The target is a KTSC domain-containing protein from Gilsonvirus.

Target sequence: MFIDDPSIFLKDAEDETYVGLDSYSGGYPYRATTLKEVHFFSTVEEAEEYANHWPGRFTIHRLTSMNSERIS

Starting minibinder sequence: QIYKLLQKDSDLAVLVRLYNVRGMVDDPNVDQAYLAPFRIKKTGRTERAFVVLIDGEWYVLDDNDNYLLISKKYQKMISDKIKEFQ

The predicted pose of the binder on its target:
Amino acid sequence: MFIDDPSIFLKDAEDETYVGLDSYSGGYPYRATTLKEVHFFSTVEEAEEYANHWPGRFTIHRLTSMNSERIS
Amino acid sequence: QIYKLLQKDSDLAVLVRLYNVRGMVDDPNVDQAYLAPFRIKKTGRTERAFVVLIDGEWYVLDDNDNYLLISKKYQKMISDKIKEFQ
């Protein structure tokens, strides 16, 4: 049985920093500096739909038990 | 709230999985870091905890990013889960 946990996240494509979504600005991206600030998507499709608003700005990654792996 | 539950020796939750997030932590005192979904037995719902290893002890982050010591039972649950990958 698969466990459906949000495990997809974004990095800045240029400097590889992690990305949070600012709830006060309606979800605009910002540089996450703590674990709590990192935004996790439930699916690759959700992350792609979000990232498409900023073409070329983000890379998409998945958490694993060892580390993370890049999807696109 | 999962971090309150993890501070007590109880059997109210079971660790589902550990996602390695050490790369997201800039604190040099942290040896390991995981995003840890737990299933709550009473409701069947999953709640996620951020857990870190510092000097041989496991801590969970609260709502204000404070490190709270995890109880011995749940610390063992985490360490046992990690051994499954070795």

Every structure and binding outcome here is a prediction from a modelled interface, not a measurement.

## Mutant 1: positions 24 and 48

Together, the binder swaps p.Met24Phe and p.Arg48Pro are predicted to impair binding. In the starting design, loop residue Met24 nestles among target Phe9, Tyr18, Leu35, Val38 and Phe40, while Arg48 on strand 3 hydrogen-bonds to the backbone of target Pro6. The mutant cannot be placed reliably on the target. A rigid ring may fit worse than flexible methionine, or proline may distort the strand. The starting design remains the parent sequence, the basis for the next swap.

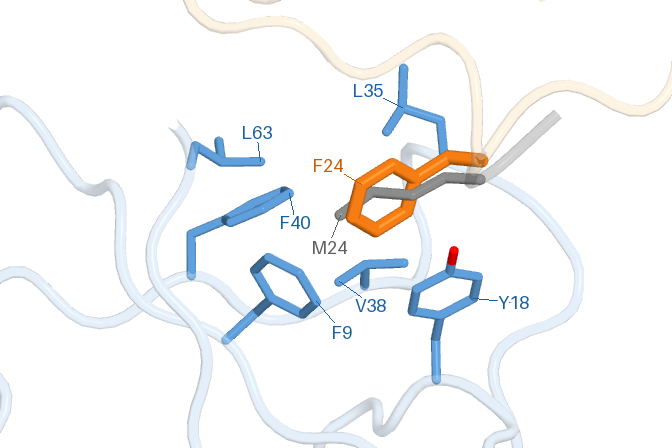
Close-up of p.Met24Phe, with the old side chain gray, the new one orange, and target Phe9, Tyr18, Leu35, Val38, Phe40 and Leu63 blue. Throughout, dashed lines are the polar contacts of just the one model drawn; the description keeps to bonds found in a majority of the models.

## Mutant 2: position 23

The loop swap p.Gly23Glu is predicted to improve binding. Glycine offers only a backbone hydrogen bond to target Tyr18, whereas glutamate hydrogen-bonds to target Ser68. A long, acidic side chain probably suits this spot because it reaches polar groups beside the hydrophobic patch. Glu23 joins the parent sequence.

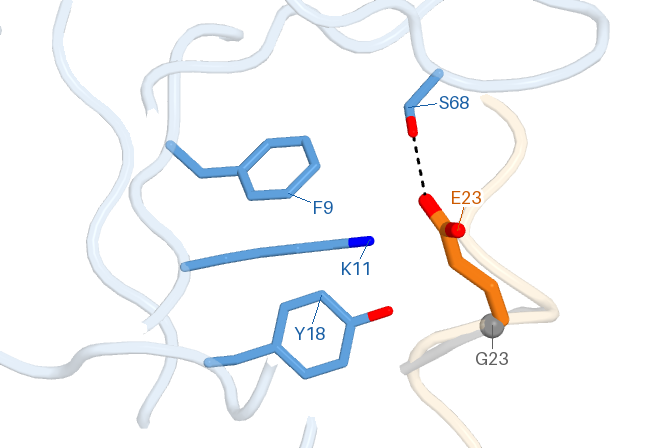
The p.Gly23Glu swap with target Phe9, Lys11, Tyr18 and Ser68.

## Mutant 3: position 63

In another loop, p.Asp63Arg is predicted to impair binding. Both side chains only graze target Lys36, and a new contact between binder Leu35 and target Leu63 does not compensate. Turning a negative charge positive near a lysine may be the cost, so Asp63 stays.

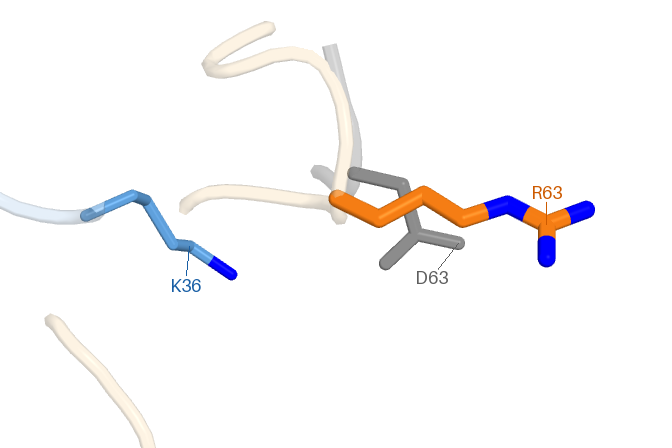
The p.Asp63Arg swap beside target Lys36.

## Mutant 4: position 37

On strand 2, p.Pro37Phe is predicted to improve binding. Proline rests against target Asp5, and phenylalanine extends that contact to Pro6. Binder Arg17 also settles against target Ile3 and Asp5, although binder Arg48 gives up its hydrogen bond and packing with Pro6. Aromatic rings stack well on proline, which may explain the gain. Phe37 is carried forward with Glu23.

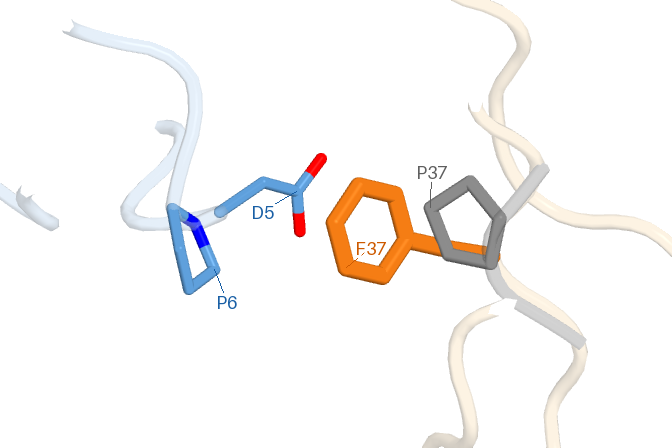
The p.Pro37Phe swap with target Asp5 and Pro6.

## Mutant 5: position 15

The strand 1 swap p.Leu15Val is predicted to impair binding. Neither residue keeps a consistent contact with the target, so the contacts do not explain the result. The parent sequence retains Leu15.

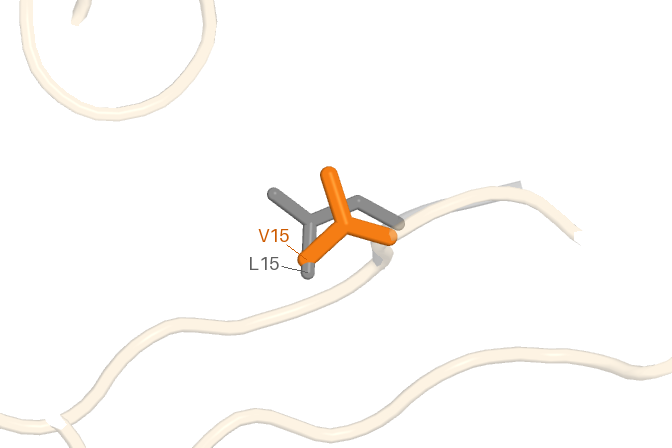
The p.Leu15Val swap, with no target residue near enough to draw.

## Mutant 6: position 62

Removing a charge from strand 4 with p.Asp62Asn is predicted to impair binding. Aspartate only brushes target Lys36, while asparagine makes a backbone hydrogen bond to it. Elsewhere, binder Arg17 loses contact with target Ile3. That loss, or weaker attraction to the lysine, may outweigh the new bond, and the swap is dropped.

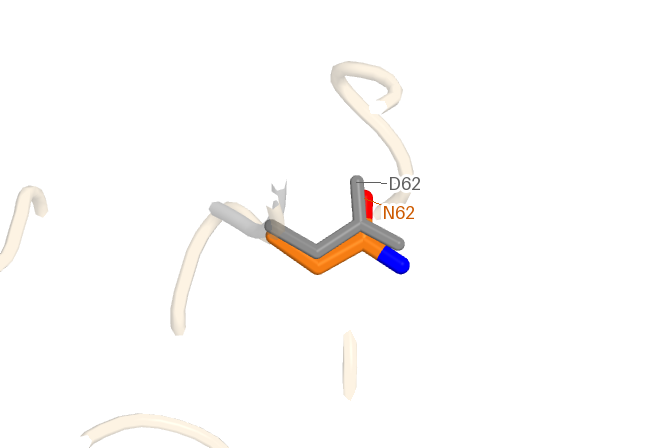
The p.Asp62Asn swap, with no target residue within drawing range.

## Mutant 7: positions 18 and 61

Pairing p.Leu18Lys on strand 1 with p.Leu61Trp on strand 4 is predicted to impair binding greatly. Position 18 stays in marginal contact with target Ser65. Leu61 skims target Leu35, whereas tryptophan presses against both Leu35 and Lys36. Binder Asp65 trades packing on Lys36 for a salt bridge, but binder Glu23 loses a hydrogen bond to target Tyr18 and binder Phe50 leaves target Phe40. The bulky ring may displace its neighbours, though the lysine could also contribute. Neither swap is kept.

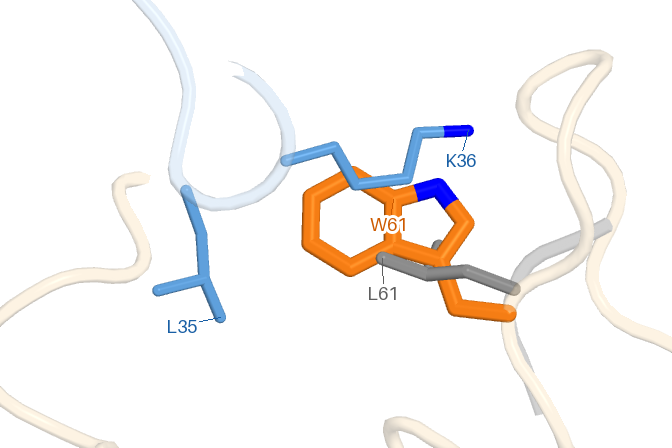
The p.Leu61Trp swap with target Leu35 and Lys36.

## Mutant 8: position 48

The swap p.Arg48Tyr is predicted to impair binding sharply. In the parent sequence, this strand 3 arginine now only grazes target Lys36 and Phe40. Tyrosine lies against target Pro6, while binder Arg17 loses its packing on target Ile3 and Asp5, and binder Leu35 parts from target Phe40. The ring may crowd a region that binder Phe37 already covers. Arg48 stays.

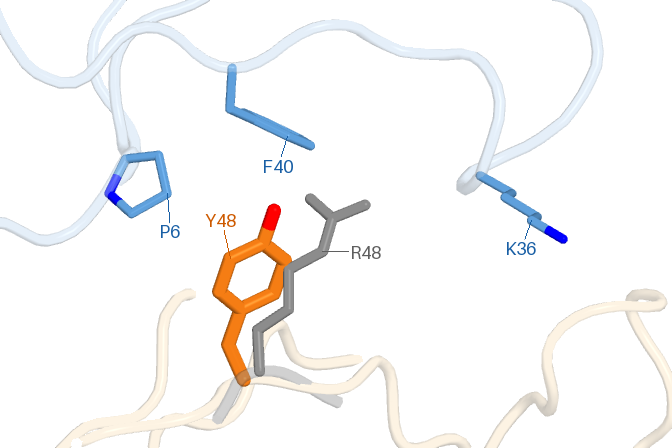
The p.Arg48Tyr swap with target Pro6, Lys36 and Phe40.

## Mutant 9: positions 17 and 35

Combined, p.Arg17Lys and p.Leu35Phe are predicted to impair binding severely. Arg17 on strand 1 lies against target Ile3 and Asp5 and forms a salt bridge with the latter, while binder Leu35 on strand 2 meets target Phe40. The mutant yields no trustworthy bound arrangement. Lysine keeps the charge but lacks arginine's broad, flat tip, and phenylalanine adds bulk. Either could be responsible, and both are discarded.

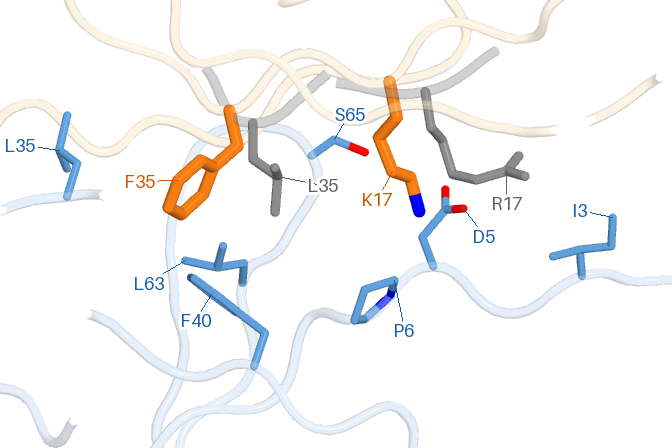
The p.Arg17Lys and p.Leu35Phe swaps with target residues including Ile3, Asp5 and Phe40.

## Mutant 10: positions 19 and 85

The mutant carrying p.Tyr19Phe and p.Phe85Asn is predicted to impair binding greatly. Tyr19 on strand 1 hydrogen-bonds to target Asp5 and fits against Asp5, Ser7, Leu63 and Thr64, while loop residue Phe85 hardly reaches target Ser65. No dependable complex emerges. Losing the tyrosine hydroxyl is a plausible cause, but the paired swap prevents a firm assignment. The parent sequence is unchanged.

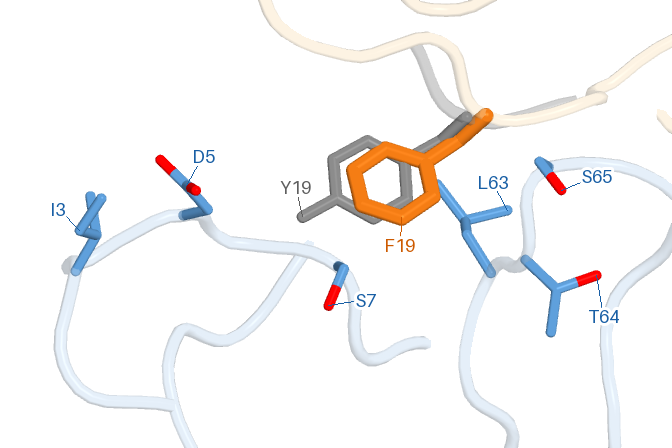
The p.Tyr19Phe swap with target residues including Asp5, Ser7, Leu63 and Thr64.

## Mutant 11: position 19

On its own, p.Tyr19Pro is predicted to impair binding severely. The binder's position on the target becomes uncertain. Proline removes both the ring and the hydroxyl that engage target Asp5, and may bend strand 1 just where binder Asn20 pairs with the backbone of target Thr64. Tyr19 is retained.

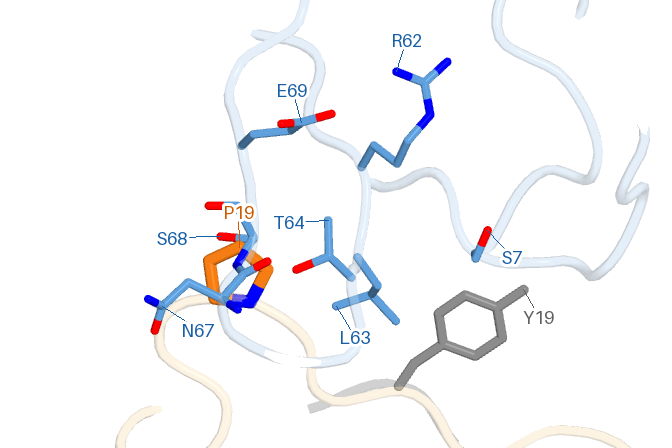
The p.Tyr19Pro mutant laid onto the parent sequence's pose, with target residues including Ser7, Leu63 and Thr64.

## Mutant 12: position 85

Near the binder's C terminus, p.Phe85Tyr is predicted to impair binding. Tyrosine makes fuller contact with target Ser65 than phenylalanine does, so the contacts give no clear reason for the decline. The parent sequence keeps Phe85.

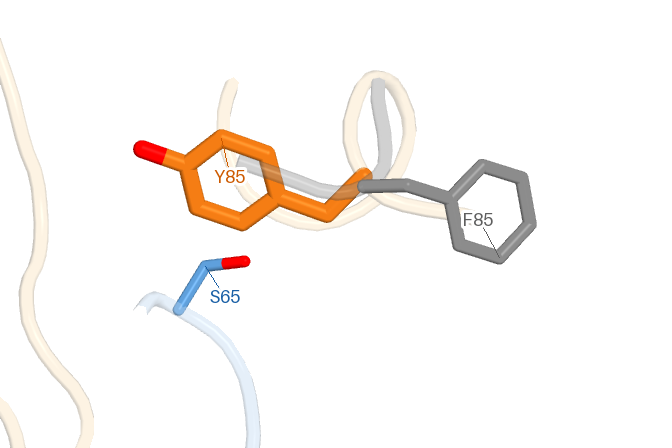
The p.Phe85Tyr swap beside target Ser65.

## Mutant 13: positions 48 and 70

Together, p.Arg48Gln on strand 3 and p.Ile70Val in a loop are predicted to improve binding. Position 48 exchanges light contact with target Lys36 and Phe40 for light contact with Pro6, and position 70 has no lasting target contact in either form. Binder Leu61 now rests on target Lys36, while binder Asp63 loses a backbone hydrogen bond to it. Glutamine may help by removing positive charge near the lysine without tyrosine's bulk, but valine could also act through the fold. Both swaps enter the parent sequence.

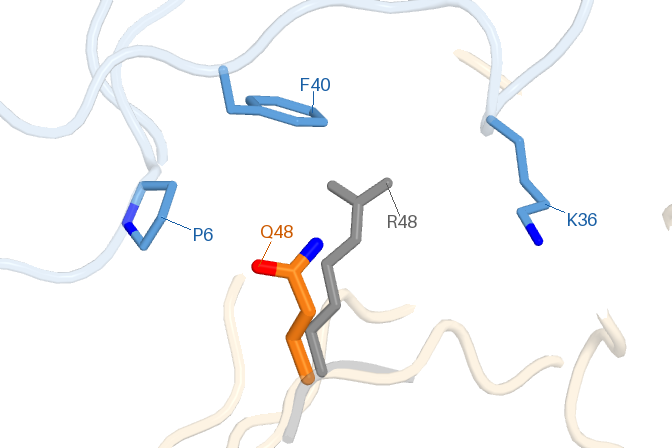
The p.Arg48Gln swap with target Pro6, Lys36 and Phe40.

## Mutant 14: positions 37 and 50

The pair p.Phe37Ile and p.Phe50Trp is predicted to impair binding greatly. Isoleucine keeps target Asp5 but loses Pro6. On strand 3, Phe50 spans target Leu35, Lys36 and Phe40, whereas tryptophan misses Phe40. Binder Gln48 gains packing on target Pro6, but binder Arg17, Met24 and Leu35 lose theirs on target Asp5, Val38 and Phe40, respectively. This suggests a poorer fit across the interface, which cannot be assigned to one swap. Neither is kept.

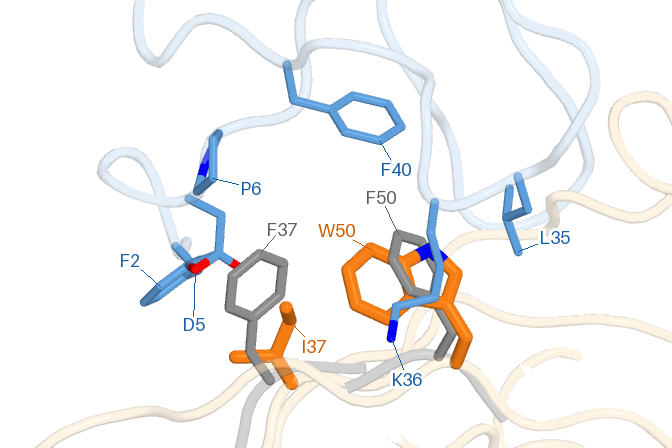
The p.Phe50Trp and p.Phe37Ile swaps with target residues including Asp5, Pro6, Leu35, Lys36 and Phe40.

## Mutant 15: position 24

Shortening a loop side chain with p.Met24Ala is predicted to impair binding severely. The mutant has no reliable placement on the target. Alanine's methyl group probably cannot fill the space that methionine occupies among target Phe9, Tyr18, Leu35, Val38 and Phe40. This single swap points to Met24 as a hydrophobic anchor, and it stays.

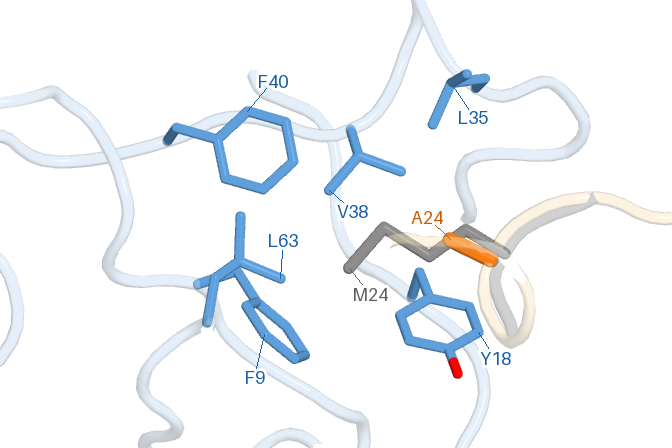
The p.Met24Ala mutant laid onto the parent sequence's pose, with target Phe9, Tyr18, Leu35, Val38, Phe40 and Leu63.

## Mutant 16: position 50

Adding a hydroxyl through p.Phe50Tyr is predicted to impair binding sharply. The ring still meets target Leu35 and Lys36 but no longer Phe40. Binder Asp65 gains a salt bridge with Lys36, and binder Arg17 loses target Ile3. The hydroxyl may be hard to accommodate against this largely nonpolar surface, shifting the ring. The swap is set aside.

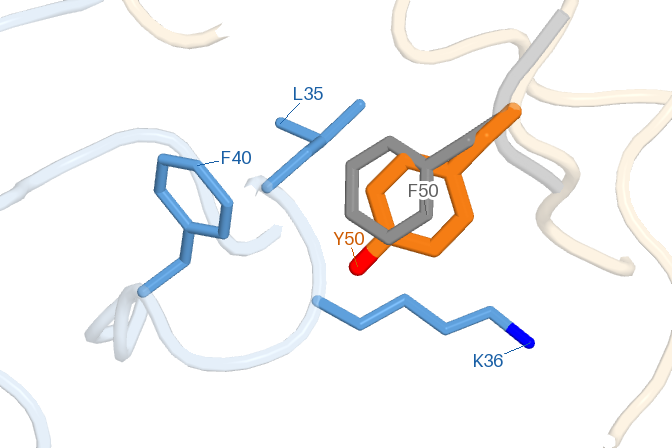
The p.Phe50Tyr swap with target Leu35, Lys36 and Phe40.

## Mutant 17: position 37

The strand 2 swap p.Phe37His is predicted to impair binding greatly. Like proline and isoleucine, histidine contacts target Asp5 without covering Pro6. Binder Arg17 also loses its packing on target Ile3 and Asp5, as does binder Glu23 on target Tyr18. A smaller, more polar ring seems unable to stand in for Phe37, which remains.

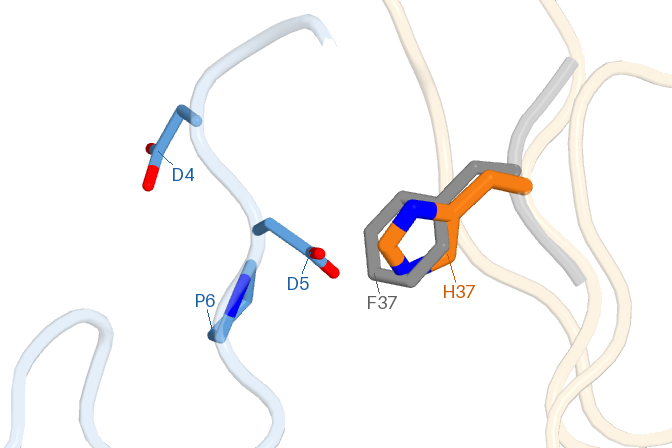
The p.Phe37His swap with target Asp4, Asp5 and Pro6.

## Mutant 18: position 61

On strand 4, p.Leu61Glu is predicted to impair binding severely. Leucine lies against target Lys36, whereas glutamate scarcely meets it despite the opposite charge. Binder Asp65 forms a salt bridge with that lysine, but binder Glu23 loses its salt bridge with target Lys11 and its packing on Tyr18, and binder Arg17 leaves target Ile3. The lysine's hydrocarbon stem may favor a moderately sized nonpolar partner here. Leu61 is retained.

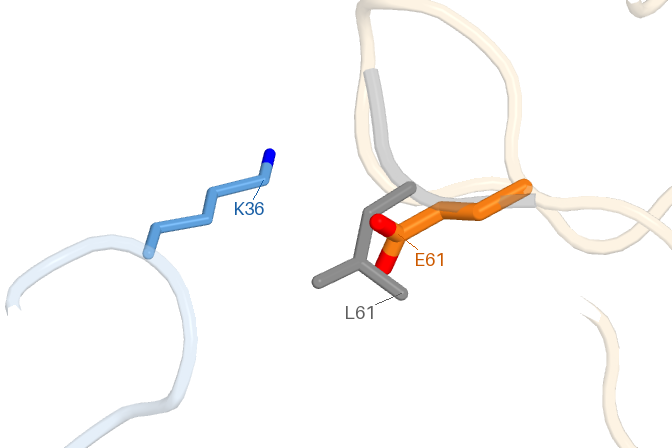
The p.Leu61Glu swap beside target Lys36.

## Mutant 19: position 50

The strand 3 swap p.Phe50Leu is predicted to impair binding greatly. No credible complex is obtained, so the new contacts are unknown. Leucine is hydrophobic but probably lacks the reach and flat face needed to span target Leu35, Lys36 and Phe40. Phe50 stays.

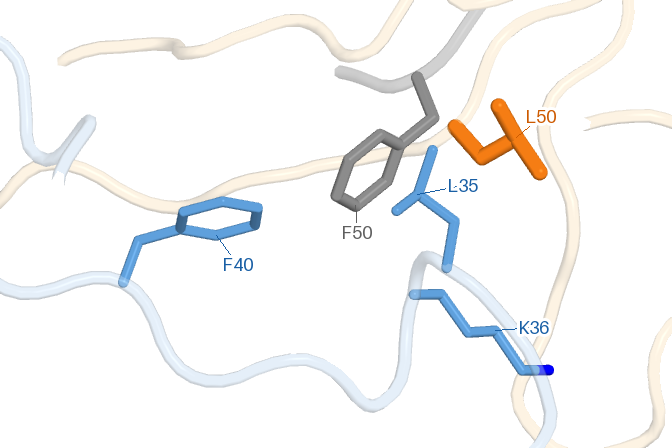
The p.Phe50Leu swap with target Leu35, Lys36 and Phe40.

## What the target wants from a binder

The best design is mutant 13, which carries p.Gly23Glu, p.Pro37Phe, p.Arg48Gln and p.Ile70Val. Together, these swaps are predicted to improve binding greatly over the start, and the interface is modelled with confidence.

Final sequence: QIYKLLQKDSDLAVLVRLYNVREMVDDPNVDQAYLAFFRIKKTGRTEQAFVVLIDGEWYVLDDNDNYLLVSKKYQKMISDKIKEFQ

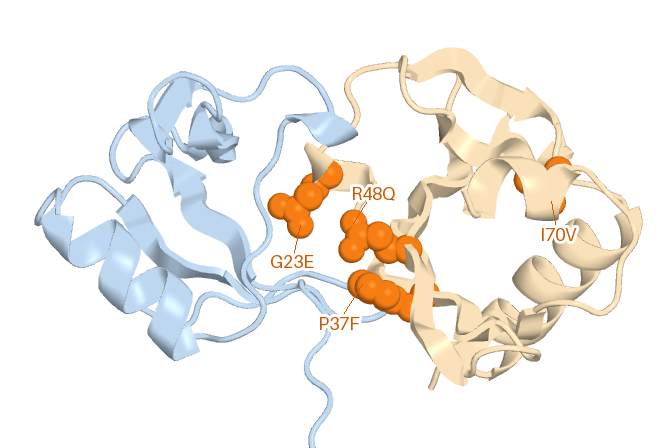
The whole final complex, with the target pale blue, the binder pale orange and the side chains that differ from the start as orange spheres.

The predictions favor a closely fitted hydrophobic centre. Binder Met24 supplies a long, flexible side chain to the patch around target Phe9, Tyr18 and Val38. Binder Val21, Val25, Leu35, Phe50 and Leu61 between them cover target Leu35, Lys36 and Phe40. Phenylalanine is the preferred residue among those tried at both binder positions 50 and 37, where it alone reaches target Phe40 and Pro6, respectively.

Around this centre, the models favor specific polar partners: binder Arg17 and Tyr19 for target Asp5, binder Asn20 for the backbone of target Thr64 and Met66, and a glutamate at binder position 23 for target Lys11, Tyr18 and Ser68. Neutral glutamine appears to suit binder position 48, though it is tested only alongside Val70.

The predictions argue against shrinking binder Met24, altering either phenylalanine, or placing proline at position 19, tyrosine at 48 or glutamate at 61. They also favor keeping binder Asp62 and Asp63 acidic near target Lys36. A new contact is not enough by itself: the salt bridge from binder Asp65 to that lysine repeatedly appears in mutants that lose contacts elsewhere and are predicted to bind far less well.